# Design review: a minibinder for a gamma-glutamylcyclotransferase family protein

The target was a gamma-glutamylcyclotransferase family protein from Thermodesulfobacteriales.

Target sequence: MPILFVYGTLRRGQPLHGLLRGASLMGEGWVEGFALYDLGDYPAARPWEKGRIWGELYAVPEELLPLLDQVEDEYRRETVLVECSSGAKIPAQMYVYRDPLPESQRLLSERWERSSSS

Starting binder, 67 residues: SLEEKIIRILEKALEAFREHPEKKKLHQTFFEGLIDGAYETGAFTPRVREALRARFKKHGVEKPLPQ

Co-folded model of the target and the binder:
Amino acid sequence: MPILFVYGTLRRGQPLHGLLRGASLMGEGWVEGFALYDLGDYPAARPWEKGRIWGELYAVPEELLPLLDQVEDEYRRETVLVECSSGAKIPAQMYVYRDPLPESQRLLSERWERSSSS
Amino acid sequence: SLEEKIIRILEKALEAFREHPEKKKLHQTFFEGLIDGAYETGAFTPRVREALRARFKKHGVEKPLPQ
């Protein structure tokens, strides 16, 4: 069963988390060598040597991945090494933004938070 | 915007169902998860609901929408 690392709108409590219905939460962890970028309503991960990003790990049914890939068409799914909060290091897949993004959009935080409007 | 992303996701999910009707249960679970998650987080706006209603009618989908 594939393992997916999610850092944005697919996380628990986020607007698109319901797309992971049928997947099983495994825990949380960090991916080194990436930074988060602000796209307004949702984030993007891109390689950046100095950064790391925090996220959640899910065991995902294989048949769900093609649907998720269609949804995340701005991203390419790549294998990364996740350092779990448990101490384990496991390979997982992560959506990485296809295009370079300007440094001005790079976030300082390793964790993405969606702004609410009222 | 997130609204535009959700609407795009709905369209893709309905297209995937049309292309693979044998996978009805998988697509229904995916679609229900999208709607429920968006509703619970305040992302299921009137614009999203109207767009979904129109697509349900076009594709013959019988799924109650949250209020």

The target's site was a hydrophobic patch (P15, L16, L19, L64, L67, V71) bordered by acidic residues (D41, E63, E72, D73, E74) and by R21. The binder covered it with its first two helices. All structures and binding verdicts here came from computation, not experiment. Each variant was built on, and compared with, the running best, initially the starting design.

## 1. R8P and L26F

In the binder's first helix, R8 formed a salt bridge with target E74; in the second, L26 rested against target E63 and L67. With both swapped, the design ranked far worse, and no reliable pose emerged. Proline probably disrupted the first helix, though neither swap was tested alone.

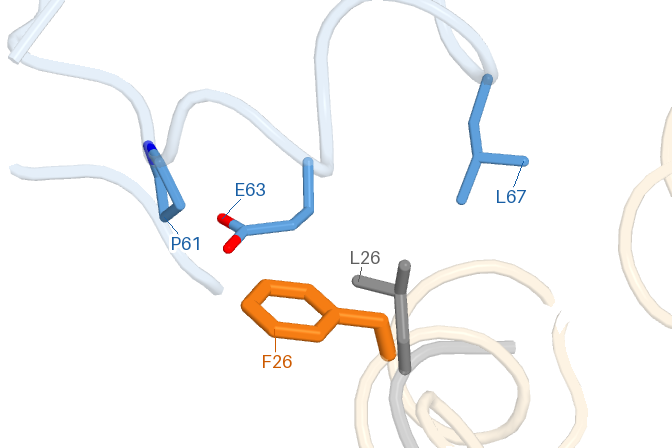
L26F near target P61, E63 and L67, with the old side chain gray, the new one orange and target residues blue. Here and below, any dashes link polar atoms that lie close in one sampled model; the text counts only contacts that most of the models share.

## 2. K5D and R8I

Binder K5 lay against target Y42 and paired with E72, while binder R8 paired with E74. Computed binding went down. D5 sat near the target's like-charged D41, I8 made no lasting contact, and binder T41 lost its backbone hydrogen bond to target R114. Trading attraction for repulsion at the acidic rim was a likely cause.

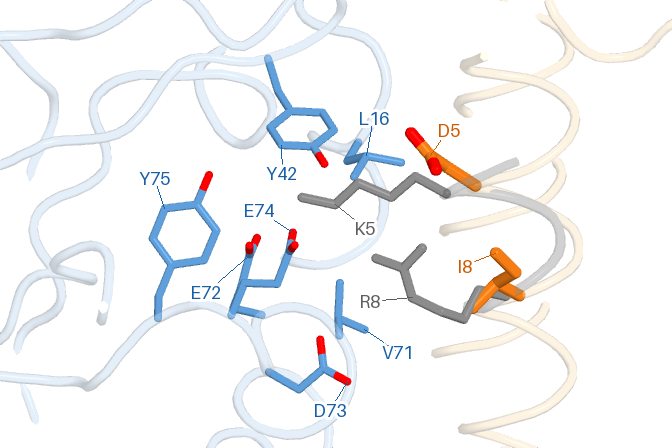
K5D and R8I with target L16, Y42 and V71 through Y75.

## 3. K5L and G33H

These swaps replaced binder K5, the partner of target Y42 and E72, and second-helix G33, which grazed target G18, L19 and R21. The variant ranked far worse and could not be placed with confidence. The lost charge, crowding at position 33, or both could have been responsible.

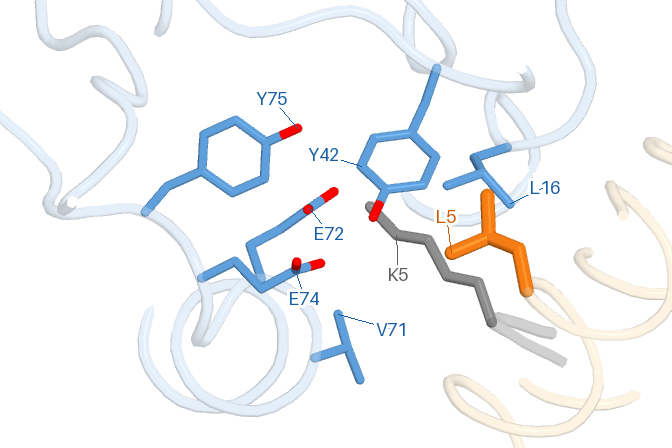
K5L among target L16, Y42, E72 and E74.

## 4. L2K and I9R

On the binder's first helix, L2 touched target P15, D41 and R114, with a backbone hydrogen bond to D41, and I9 sat against target L16 and V71. Computed binding fell sharply. No dependable pose remained, plausibly because both swaps brought charge onto nonpolar surface.

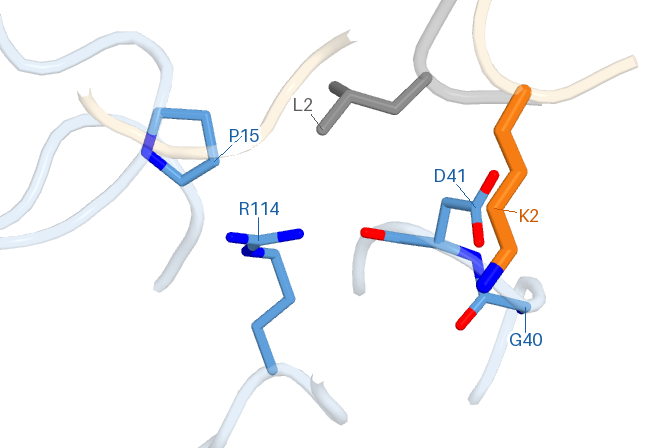
L2K, overlaid on the earlier design's pose, near target P15, D41 and R114.

## 5. L2Y and E32A

Binder L2 nestled among target P15, D41 and R114, while second-helix E32 only brushed target R21. The pair of swaps was predicted to diminish binding greatly, and the binder's placement became uncertain. Tyrosine may have fitted poorly in leucine's space, but removing an acid near R21 could also have mattered.

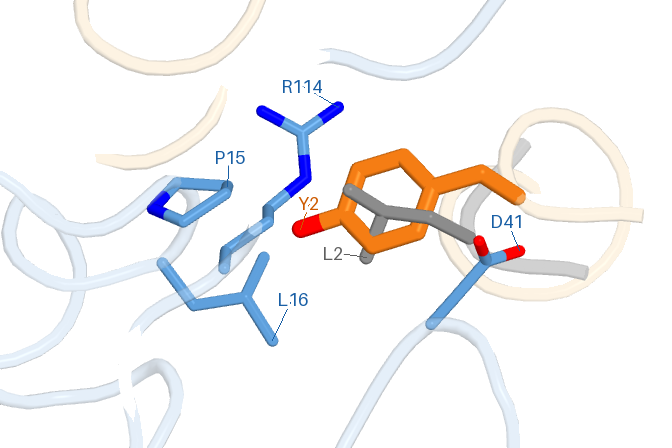
L2Y beside target P15, L16, D41 and R114.

## 6. L2H and L26K

Two binder leucines were swapped: L2, against target P15, D41 and R114, and L26, against target E63 and L67. The result ranked far worse, with no convincing complex. The more polar replacements may have weakened packing at both ends of the interface.

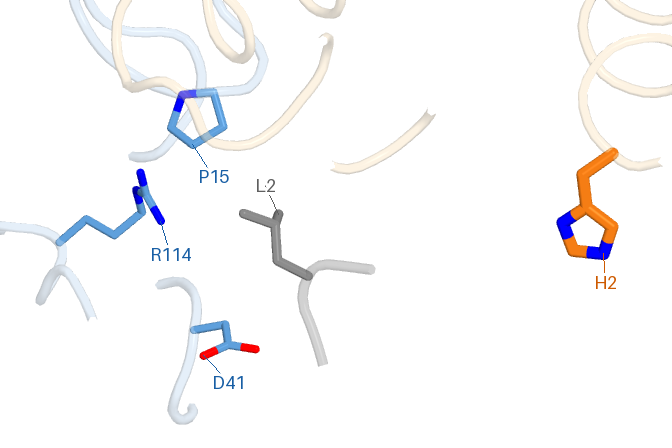
L2H, superimposed on the earlier design's pose, with target P15, D41 and R114.

## 7. L34F and K63M

The binder's second-helix L34 contacted target L19, whereas its loop residue K63 had no regular partner on the target. Computed binding went up, and this variant became the running best.

F34 still met L19, and M63 stayed uninvolved. Binder I9 now reached L19 too, and K5 and R8 gained contacts with target E74, although binder T41 lost those with Q14 and R114. The larger ring may have adjusted how the helices sat, but its effect was not separated from K63M.

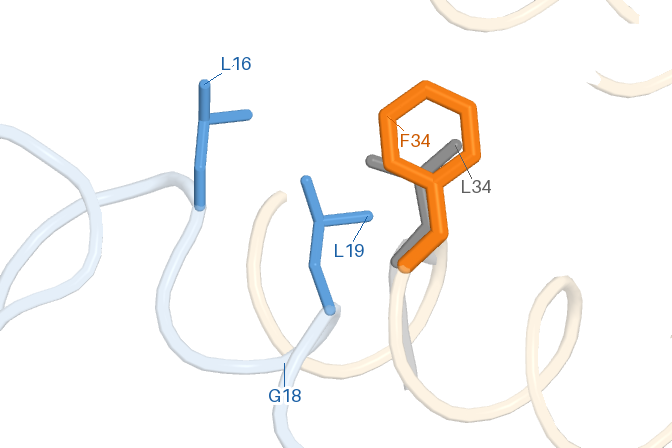
L34F next to target L16, G18 and L19.

## 8. I9E

Binder I9 now lay against target L16, L19 and V71. Glutamate there was predicted to diminish binding severely, leaving no trustworthy pose. This single swap suggested that the hydrophobic patch could not repay the cost of stripping water from a charged group.

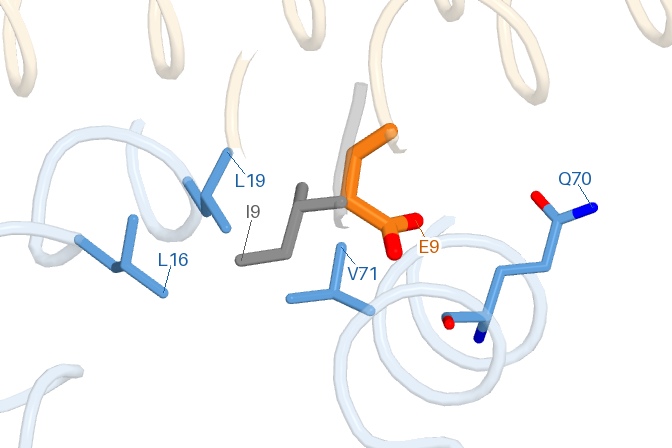
I9E amid target L16, L19, Q70 and V71.

## 9. L2K and F34V

Binder L2 touched target P15 and D41, and binder F34 touched L19. The variant ranked far worse. K2 held on to D41 but lost P15, and V34 still reached L19. Binder I6 gained target L16, but salt bridges from K5 to target E72 and R8 to target D73 disappeared. Thinner hydrophobic cover at either swapped position was a plausible cause.

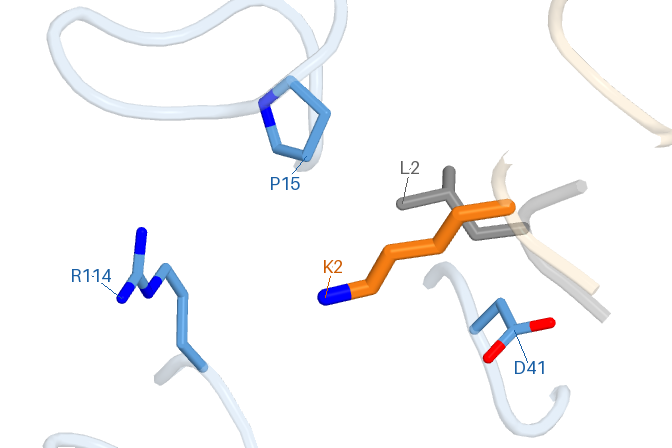
L2K alongside target P15, D41 and R114.

## 10. H27F

H27, on the binder's second helix, leaned on target L67. This swap was predicted to boost binding and was carried forward. F27 kept the same partner, while binder R8 stopped packing against target E74. A nonpolar ring probably suited the leucine better than polar histidine had.

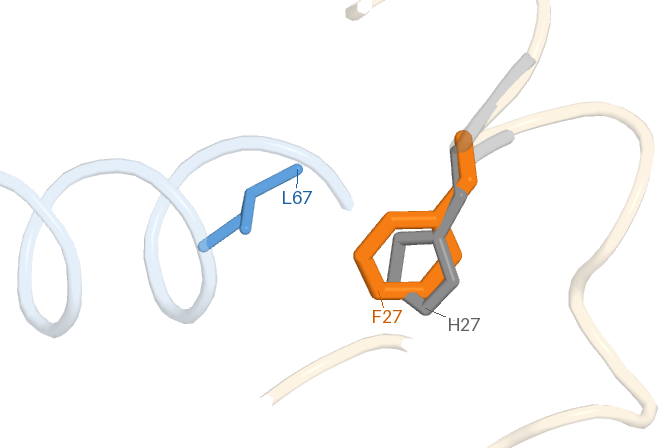
H27F beside target L67.

## 11. G33L

Binder G33 made only glancing contact with target G18 and R21. With leucine there, computed binding dropped steeply, and no reliable pose was found. The helix likely passed too close to the target to admit a large side chain, which would also fit G33H in variant 3.

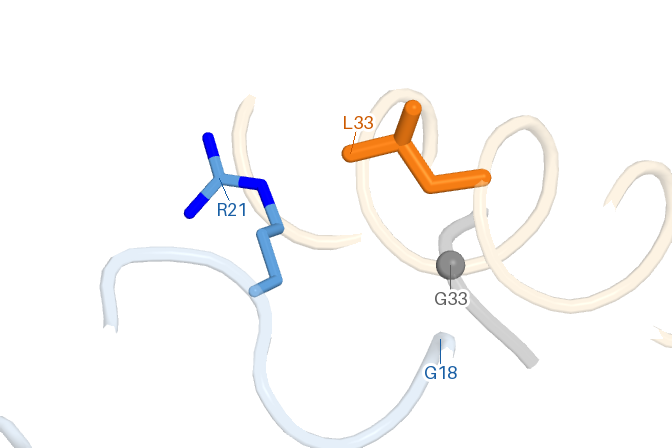
G33L near target G18 and R21.

## 12. E4K

E4, on the binder's first helix, had no persistent target contact. Reversing its charge left computed binding about level, and the swap was not kept. K4 found no partner either, suggesting that positive charge away from the interface offered little.

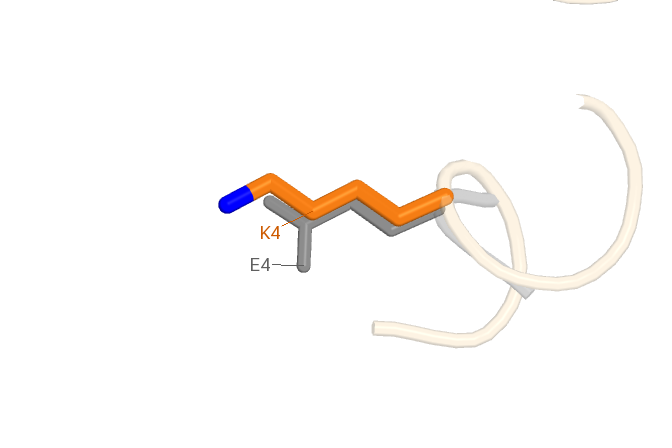
E4K, with no target residue near enough to draw.

## 13. I9K and T29S

Binder I9 covered target L16, L19 and V71, and second-helix T29 rested on target R21. Together the swaps ranked far worse.

K9 retained L16 and V71, hydrogen-bonded to the V71 backbone and paired with target E72, but lost L19. Binder K5 lost L16 and E72, and S29 only skimmed R21. The new polar bonds apparently could not replace isoleucine's hydrophobic fit, and K9 may simply have taken K5's partner.

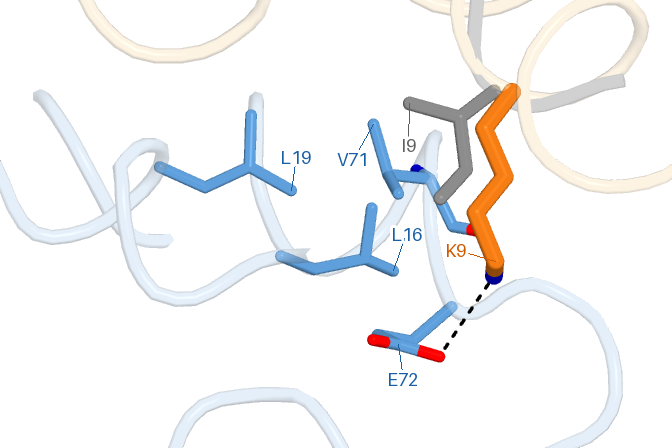
I9K with target L16, L19, V71 and E72.

## 14. T29S and A38L

Along the binder's second helix, T29 lay against target R21, and A38 scarcely reached target P15. This variant ranked better and became the running best.

L38 packed against P15, and binder T41 regained target Q14. S29 eased off R21, which formed a salt bridge with binder E32. Fuller cover of P15 or the new charge pair could have explained the gain. T29S was evidently tolerable here, pointing to I9K as the likelier problem in variant 13.

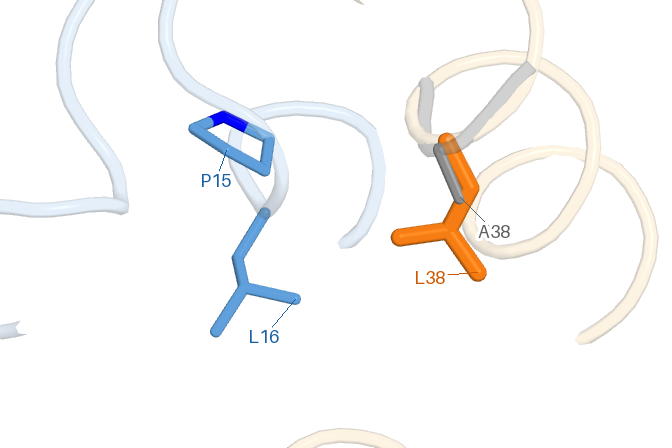
A38L next to target P15 and L16.

## 15. R8E

Binder R8 was by now paired with target D73. Glutamate in its place ranked about the same, and the running best stood. E8 had no stable target contact, so the salt bridge seemed dispensable. That pointed away from R8's lost charge as the main trouble in variants 1 and 2.

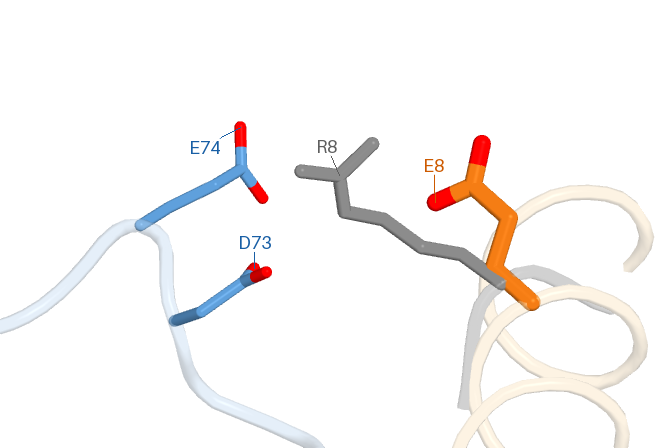
R8E near target D73 and E74.

## 16. A13I and S29Q

The binder's first-helix A13 lightly touched target L67 and V71, as its S29 did target R21. Computed binding went down. I13 merely grazed V71, and Q29 stayed marginal at R21. Binder I9 lost target L19 and E32 lost its R21 bridge, while binder R8, L26 and F30 gained contacts. These mixed changes gave no clear explanation.

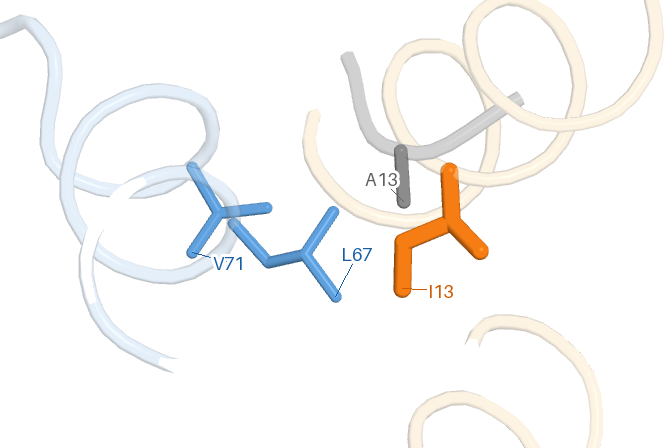
A13I beside target L67 and V71.

## The resulting design and its lessons

The overall best was variant 14, which carried H27F, T29S, L34F, A38L and K63M. It ranked far better than the start and had a confidently predicted interface.

Final sequence: SLEEKIIRILEKALEAFREHPEKKKLFQSFFEGFIDGLYETGAFTPRVREALRARFKKHGVEMPLPQ

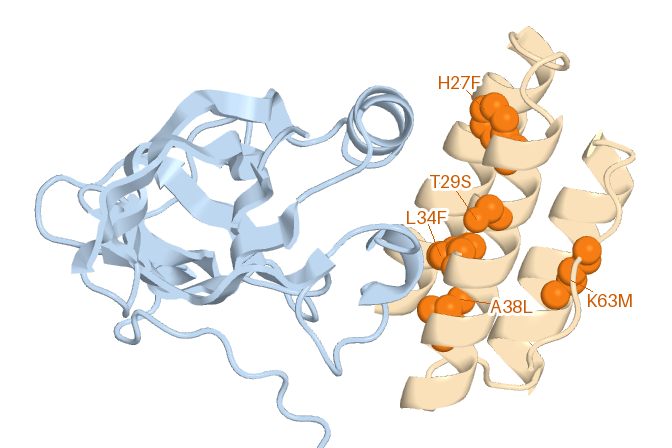
The whole final complex, with the target pale blue, the binder pale orange and side chains that differ from the start as orange spheres.

The predictions favored a hydrophobic binder face: aliphatic I9 on target L16, L19 and V71, aromatic F27 on L67, and leucine at position 2 on P15. Binder F30 spanned target L19, L64, L67 and V71 but was never varied. Larger nonpolar residues at binder positions 34 and 38 also appeared favorable, though each arrived with a second swap.

Around that face, the favored design matched charges: binder K5 with target E72 and E74, K12 with target D73, and E32 and D36 with target R21. Binder positions 4 and 8 tolerated charge reversal.

The predictions argued most clearly against charge at binder position 9 and bulk at 33. Paired swaps also cautioned against polar or aromatic replacements for L2, loss of the lysine at 5, and proline within the first helix.